Nanobody variants against PTS fructose transporter subunit IIA

Target, PTS fructose transporter subunit IIA from Peptoniphilaceae: MAIITENGILLNQKFSNKKEVLRKLSELSVELGISSSKNEVFKSYVDRENEGLTGMMNNFAIPHAKSSSVKTAQILFIRNENDIEDWETLDESKVNLIISLLIPEDNNEEHLKLLANISRKLMNEENIEILKNAKTKDEILKLLSII

Starting binder, a 126-residue nanobody: QVQLVESGGGLVQPGGSLRLSCAASGFTPADDFMRTDGWFRQAPGQGLEAVAAIDVFYGVAYYADSVKGRFTISRDNSKNTLYLQMNSLRAEDTAVYYCAAISGLTRRFNVKWDYWGQGTLVTVSS

Predicted structure:
């Protein structure tokens, strides 16, 4: 089970591009004590982006990092006010919801289960509308903690 | 080990229909989450041409312009089988059809595809 906390939820952000988001997620991972090295986490995010899409459907992306510097599986969430145009998606929607996974090096099976569970939940347009319209971090916590 | 086996090719008249199948084996359930399956074809004397692709988990399909509206890609996930329904066939659809898969998600045909079948021949002729 991955953990999400209130401090891992950023609302009303205005990132311009995918790389800015990945840098912020890497910095936040160290700030929150999730990982020991922002540079290793950032490299893992970038390497994963080079392997294939993380932009899914319904305006969300699930960038993820797998690194020995990550201690436990964790979820970070960003809602951006503007669309991030350089984040390619399966359905050609524009990314403005980012659900990121941080995964310890030895958790391949947990990693894929978490991605699948989040993706299944976010195929439901009602859940996407909750994430888009939530006014409090608690609403987002309730939705993303039920896994 | 991963294997892809096509079937359903044959001779059909112009304007006719044919359904191709591709049975996949050797993938784990974890592989299926981040997998894209596709169909490619090679006409005699021509290079390899993309036809259609679909991701295994979400079922989002995309098509080459030359087949859009005539061909439908689909999957039966319970049988781990990929299909290509080909309608309104034309002589230029004559080719060996290959199923393929990549461990990853993409909306682009022009990437490295990891697994390939041996092909099935489709001939569209009077």
């Amino acid at each position: 089970m991955a953990i999400i906390t209130e401090n891992g939820i950023l609302l009303n952000q205005k990132f311009s591009n995918k790389k800015e988001v990945l840098r912020k997620l890497s910095e936040l991972s160290v700030e929150l004590g999730i990982s020991s090295s922002k540079n290793e986490v950032f490299k893992s995010y970038v390497d994963r982006e080079n392997e294939g899409l993380t932009g899914m459907m319904n305006n969300f992306a699930i960038p993820h990092a797998k690194s020995s510097s990550v201690k436990t599986a964790q979820i970070l969430f960003i809602r951006n006010e503007n669309d991030i145009e350089d984040w390619e998606t399966l359905d050609e929607s524009k990314v403005n919801l980012i659900i990121s996974l941080l995964i310890p090096e030895d958790n391949n099976e947990e990693h894929l289960k978490l991605l699948a569970n989040i993706s299944r939940k976010l195929m439901n347009e009602e859940n996407i509308e909750i994430l888009k319209n939530a006014k409090t971090k608690d609403e987002i916590l309730k939705l993303l903690s039920i896994i | 080990q991963v294997q892809l086996v096509e079937s359903g090719g044959g001779l059909v008249q112009p304007g006719g229909s044919l359904r191709l199948s591709c049975a996949a084996s050797g993938f784990t359930p974890a592989d299926d989450f981040m997998r894209t399956d596709g169909w490619f074809r090679q006409a005699p004397g021509q290079g390899l041409e993309a036809v259609a692709a679909i991701d295994v988990f979400y079922g989002v399909a995309y098509y080459a312009d030359s087949v859009k509206g005539r061909f439908t890609i689909s999957r039966d996930n319970s049988k781990n089988t990929l299909y290509l329904q080909m309608n309104s066939l034309r002589a230029e659809d004559t080719a060996v059809y290959y199923c393929a898969a990549i461990s990853g998600l993409t909306r682009r045909f022009n990437v490295k595809w990891d697994y390939w079948g041996q092909g099935t021949l489709v001939t569209v002729s009077s």

The target site combines helical residues (Arg48, Glu51 and a face running from Leu112 to Met123) with loop residues (Gly52, Leu53, Met56, Met57 and Glu88 to Glu92). The binder's CDR1 lies against the helical face, CDR3 meets the loops, and CDR2 spans both. Numbering is sequential along each chain and follows no antibody scheme.

Every structure and binding outcome here is computed, and none is measured. Each step makes one swap in the reference, the best design so far.

1. The swap p.Tyr58Leu replaces a CDR2 tyrosine that touches target Met56, Met57, Leu90 and Met123 and hydrogen-bonds to Ser119. Predicted binding is impaired, and the reference stands. The variant cannot be placed reliably, so its contacts are unknown. Leucine probably lacks the ring's reach, and it cannot make the hydroxyl's hydrogen bond.

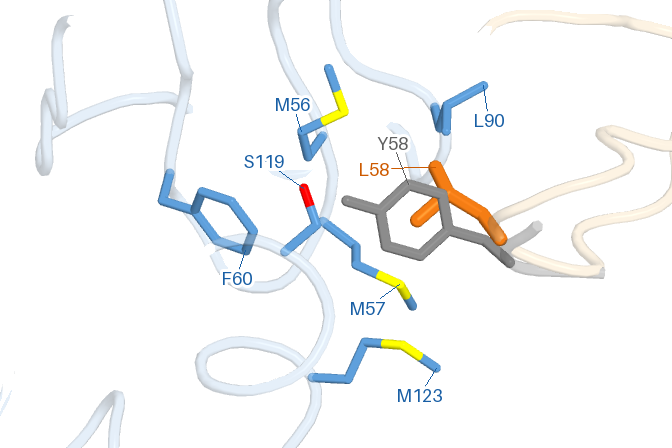
The p.Tyr58Leu variant laid onto the reference pose, with the old side chain gray, the new one orange, and target Met56, Met57, Phe60, Leu90, Ser119 and Met123 blue. Each close-up shows one of several predicted models, with close polar atoms joined by dashes; some don't hold up in repeat predictions, and the text doesn't count them.

2. In CDR2, p.Asp55Ala trims an aspartate lying against target Leu90. This binder is predicted to engage more tightly than the reference and takes its place. Ala55 still meets Leu90, while binder Phe33 gains target Arg120 and binder Met34 gains target Leu115. A methyl group likely suits the leucine better than a carboxylate, which is costly to strip of water.

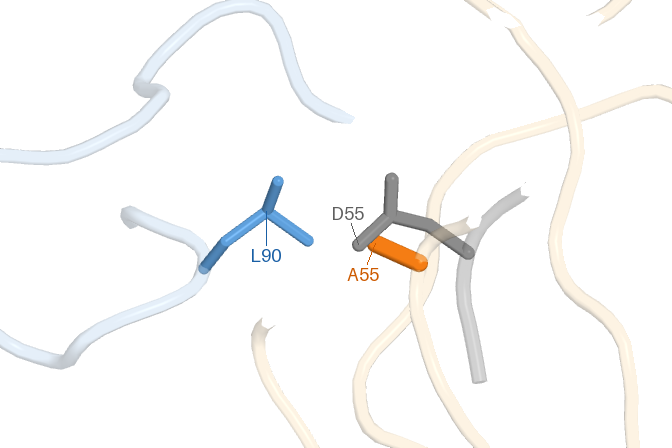
The p.Asp55Ala swap beside target Leu90.

3. In CDR1, p.Phe33Ala removes a ring that touches target Ala116, Ser119 and Arg120. Following the swap, modelled binding is essentially unaltered, and the reference keeps Phe33. Ala33 reaches only Ala116, which suggests that the ring's other contacts bring little net benefit.

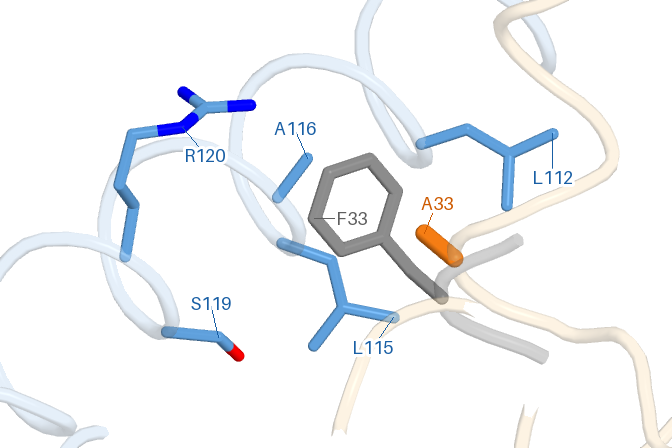
The p.Phe33Ala swap with target Leu112, Leu115, Ala116, Ser119 and Arg120.

4. The swap p.Tyr58Ile puts a branched side chain where tyrosine nestles among target Met56, Met57, Leu90 and Met123 and hydrogen-bonds to Ser119. Predicted affinity sinks far below that of the reference, so Tyr58 stays. No dependable pose emerges to explain the size of the drop. Together with the leucine result, it suggests that hydrophobicity alone cannot replace the ring and hydroxyl.

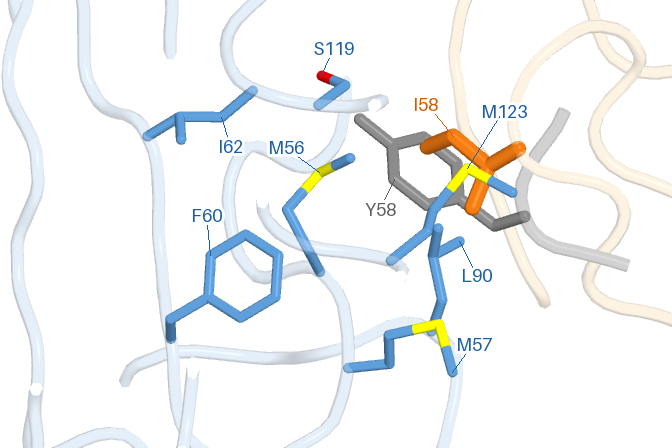
The p.Tyr58Ile swap among target Met56, Met57, Leu90, Ser119 and Met123.

5. With p.Phe33Asp, an acid replaces the ring that meets target Ala116, Ser119 and Arg120. The computed result is weaker binding, and the swap is dropped. Asp33 keeps Ala116 and forms a salt bridge with Arg120. Since alanine is tolerated, the likely cost is a charge beside a partly nonpolar helix, which the bridge does not repay.

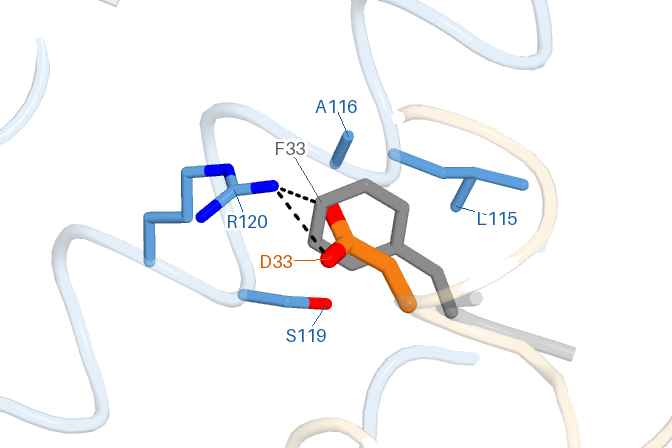
The p.Phe33Asp swap near target Leu115, Ala116, Ser119 and Arg120.

6. In CDR3, p.Gly104Lys adds a side chain where glycine has no consistent target contact. This binder is expected to engage far more tightly and becomes the reference. Lys104 lies against target Glu51 and Gly52. Binder Met34 trades target Leu115 for Arg48, and binder Phe33 and Phe57 lose target Arg120. The gain plausibly comes from added contact surface and a positive charge near Glu51, although no salt bridge is modelled there.

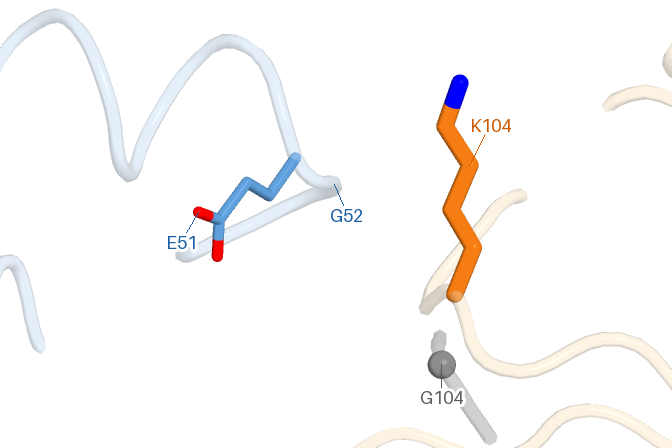
The p.Gly104Lys swap beside target Glu51 and Gly52.

7. The swap p.Val60Ala shortens a CDR2 valine touching target Met57, Leu90 and Asp91. Following it, predicted binding is reduced, and Val60 stays. Ala60 retains only Leu90. Elsewhere, binder Phe33 gains target Ser119 and binder Met34 loses target Arg48. Valine's branches probably help it span the two target loops.

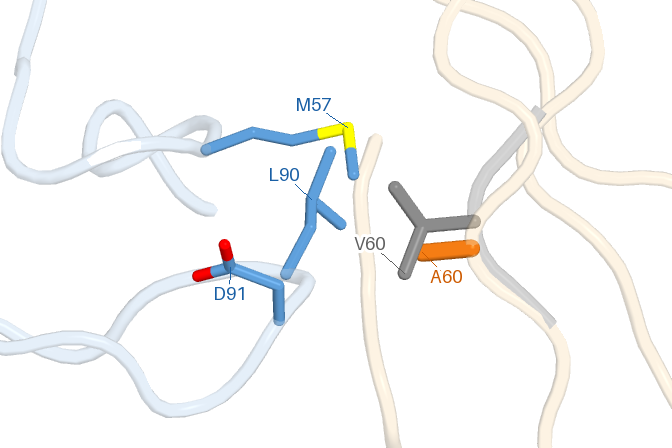
The p.Val60Ala swap with target Met57, Leu90 and Asp91.

8. In CDR2, p.Phe57Met replaces a ring resting on target Ser119 and Met123. Computed affinity falls far below that of the reference, which keeps Phe57. The new methionine only grazes Met123, while binder Phe33 loses target Leu115 and binder Met34 loses target Arg48. A flexible chain seems unable to supply the ring's broad, flat surface.

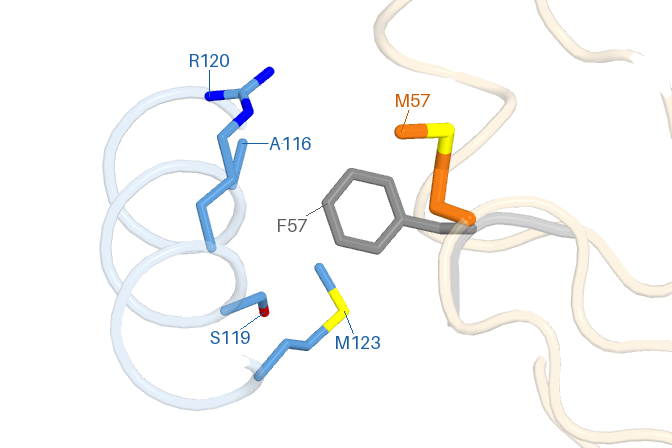
The p.Phe57Met swap facing target Ala116, Ser119, Arg120 and Met123.

9. With p.Val60Ser, a small polar residue replaces the valine contacting target Met57, Leu90 and Asp91. The predicted effect is impaired binding, and the reference stands. Like alanine, serine keeps only Leu90, so lost nonpolar bulk is the likely common cause.

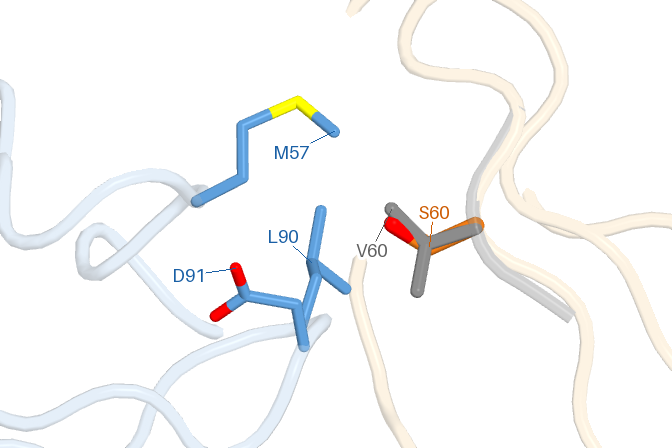
The p.Val60Ser swap with target Met57, Leu90 and Asp91.

10. The swap p.Phe33Met replaces a ring that now touches target Leu115 and Ala116. This binder is modelled to engage more tightly than the reference and is carried forward. Met33 touches the same pair, while binder Phe57 regains target Arg120 and binder Met34 loses target Arg48. The contacts do not clearly explain the gain. A pliable, uncharged chain may fit the helix better or let Phe57 settle.

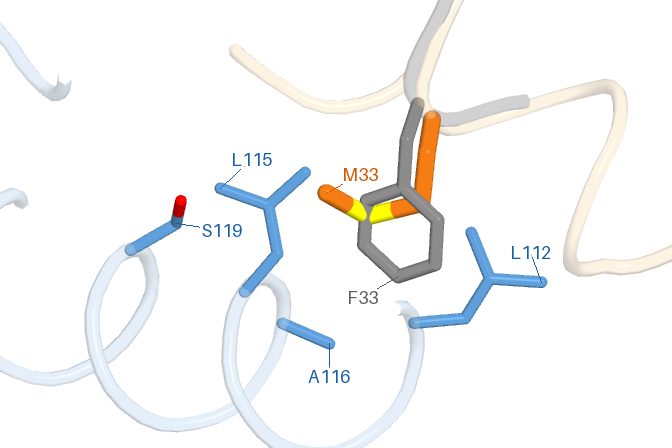
The p.Phe33Met swap along target Leu112, Leu115, Ala116 and Ser119.

11. In CDR3, p.Arg107Lys exchanges an arginine that lies against target Leu90 and Glu92, hydrogen-bonding to the former's backbone and forming a salt bridge with the latter. Following the swap, predicted binding is greatly reduced, and Arg107 stays. Lys107 touches target Glu88 and Leu90, forms salt bridges with Glu88 and Glu92, and hydrogen-bonds to the Thr89 backbone instead. Charge is preserved, so the guanidinium group's shape and bonding geometry probably matter.

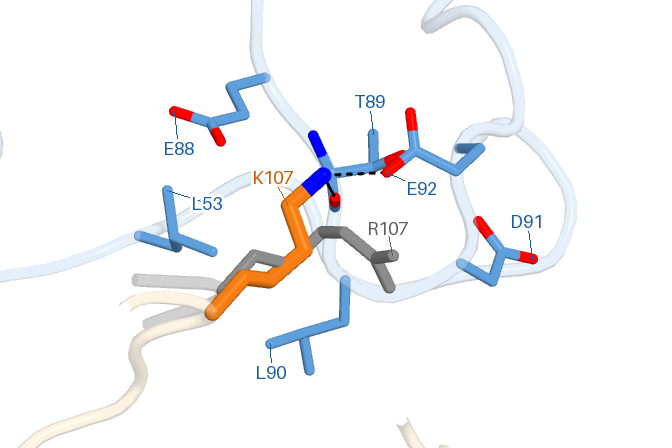
The p.Arg107Lys swap with target Leu53 and Glu88 through Glu92.

12. The swap p.Arg107Gly removes the side chain that holds target Leu90 and Glu92. Expected affinity drops far below that of the reference, which is retained. Gly107 merely brushes target Leu53, and the binder shifts on the target. Arginine likely anchors CDR3, and glycine may also loosen the loop.

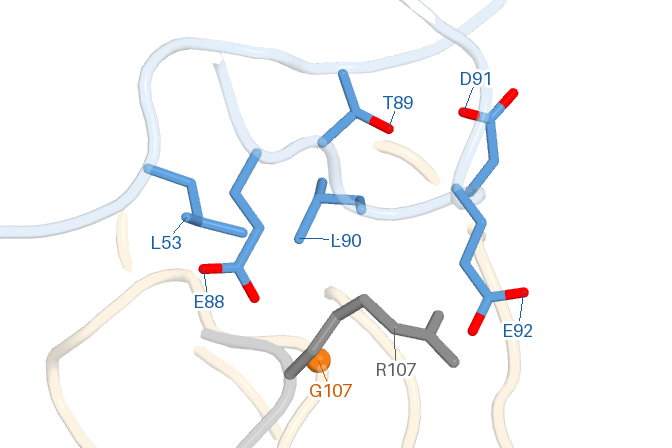
The p.Arg107Gly swap with target Leu53 and Glu88 through Glu92.

13. With p.Ala55Asn, an amide replaces the methyl group against target Leu90. Modelled binding is impaired, and Ala55 stays. Asn55 still meets Leu90, but binder Arg107 no longer packs against that leucine. Aspartate and asparagine both trail alanine, suggesting that size or polarity is unwelcome here even without charge.

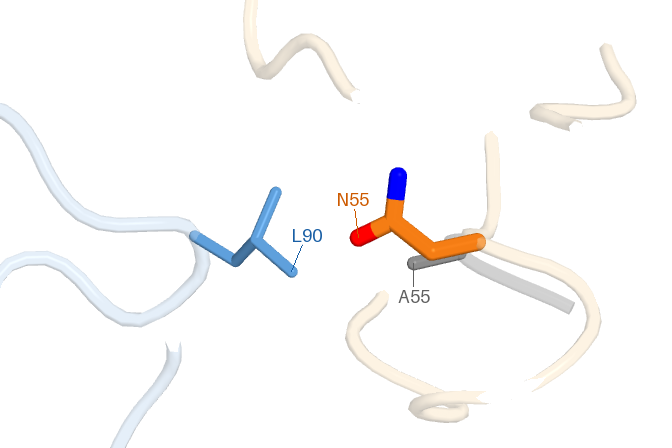
The p.Ala55Asn swap beside target Leu90.

14. The swap p.Phe57Leu replaces a ring now spanning target Ala116, Ser119, Arg120 and Met123. This binder is predicted to engage far less tightly than the reference and is set aside. Leu57 keeps only Met123, although binder Met34 gains target Leu115 and binder Leu105 gains target Leu90. Like methionine, leucine apparently covers too little of the helix.

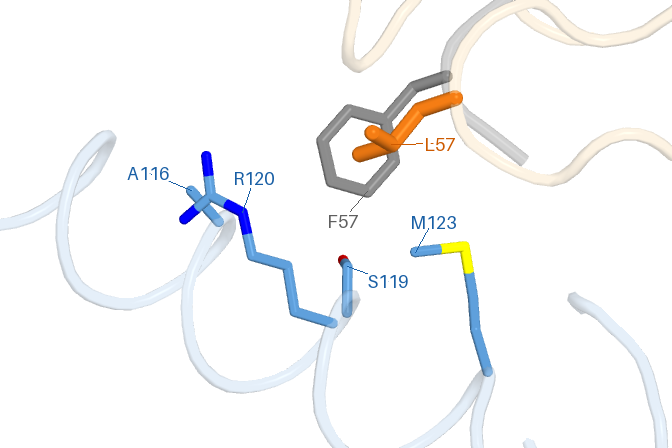
The p.Phe57Leu swap facing target Ala116, Ser119, Arg120 and Met123.

15. With p.Phe57Glu, a carboxylate replaces the same ring over target Ala116, Ser119, Arg120 and Met123. Following the swap, computed binding is sharply reduced, and Phe57 stays. Glu57 scarcely reaches Met123 and forms no bridge to Arg120, while binder Tyr58 loses target Met57. Loss of the ring is again the likely cause, perhaps compounded by charge.

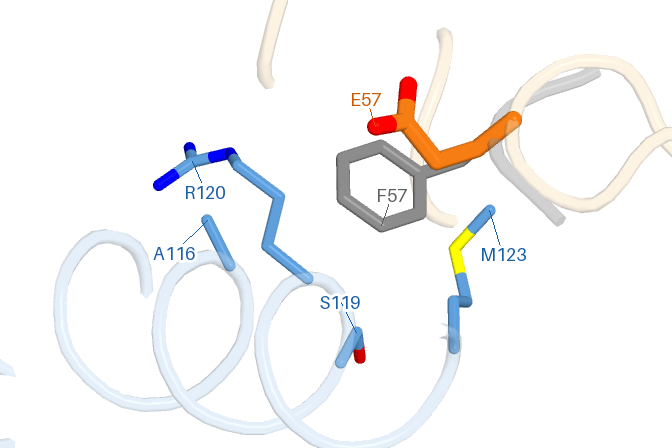
The p.Phe57Glu swap facing target Ala116, Ser119, Arg120 and Met123.

The best design overall carries p.Phe33Met/p.Asp55Ala/p.Gly104Lys. Its interface is modelled with confidence, and its predicted binding is far better than that of the starting binder.

Final sequence: QVQLVESGGGLVQPGGSLRLSCAASGFTPADDMMRTDGWFRQAPGQGLEAVAAIAVFYGVAYYADSVKGRFTISRDNSKNTLYLQMNSLRAEDTAVYYCAAISKLTRRFNVKWDYWGQGTLVTVSS

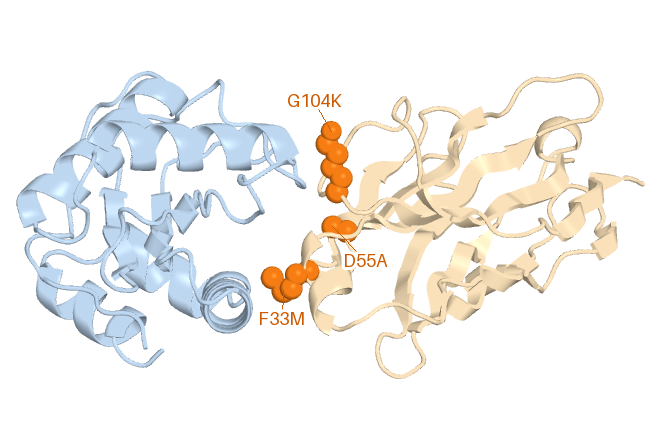
The final complex, with the target pale blue, the binder pale orange and the side chains of p.Phe33Met/p.Asp55Ala/p.Gly104Lys as orange spheres.

For this target, the predictions favor a binder anchored by three side chains. Phe57 covers the helical face, Tyr58 sits among the target's methionines and bonds to its Ser119, and Arg107 holds target Leu90 and Glu92. Around these, they favor a small nonpolar alanine at binder position 55, valine's bulk at 60, a flexible methionine at 33, and lysine at 104 beside target Glu51.

Other contacts appear in both the starting and final designs but are untested. Binder Ala30 meets target Leu112, binder Leu105 pairs backbones with target Leu53, and binder Arg108 forms a salt bridge with target Glu88.

The predictions disfavor giving up the binder's rings at 57 or 58, shrinking 60, placing aspartate or asparagine at 55, or placing aspartate at 33. At 107, even lysine is a poor substitute, and neither there nor at 33 does an extra salt bridge bring better predicted binding.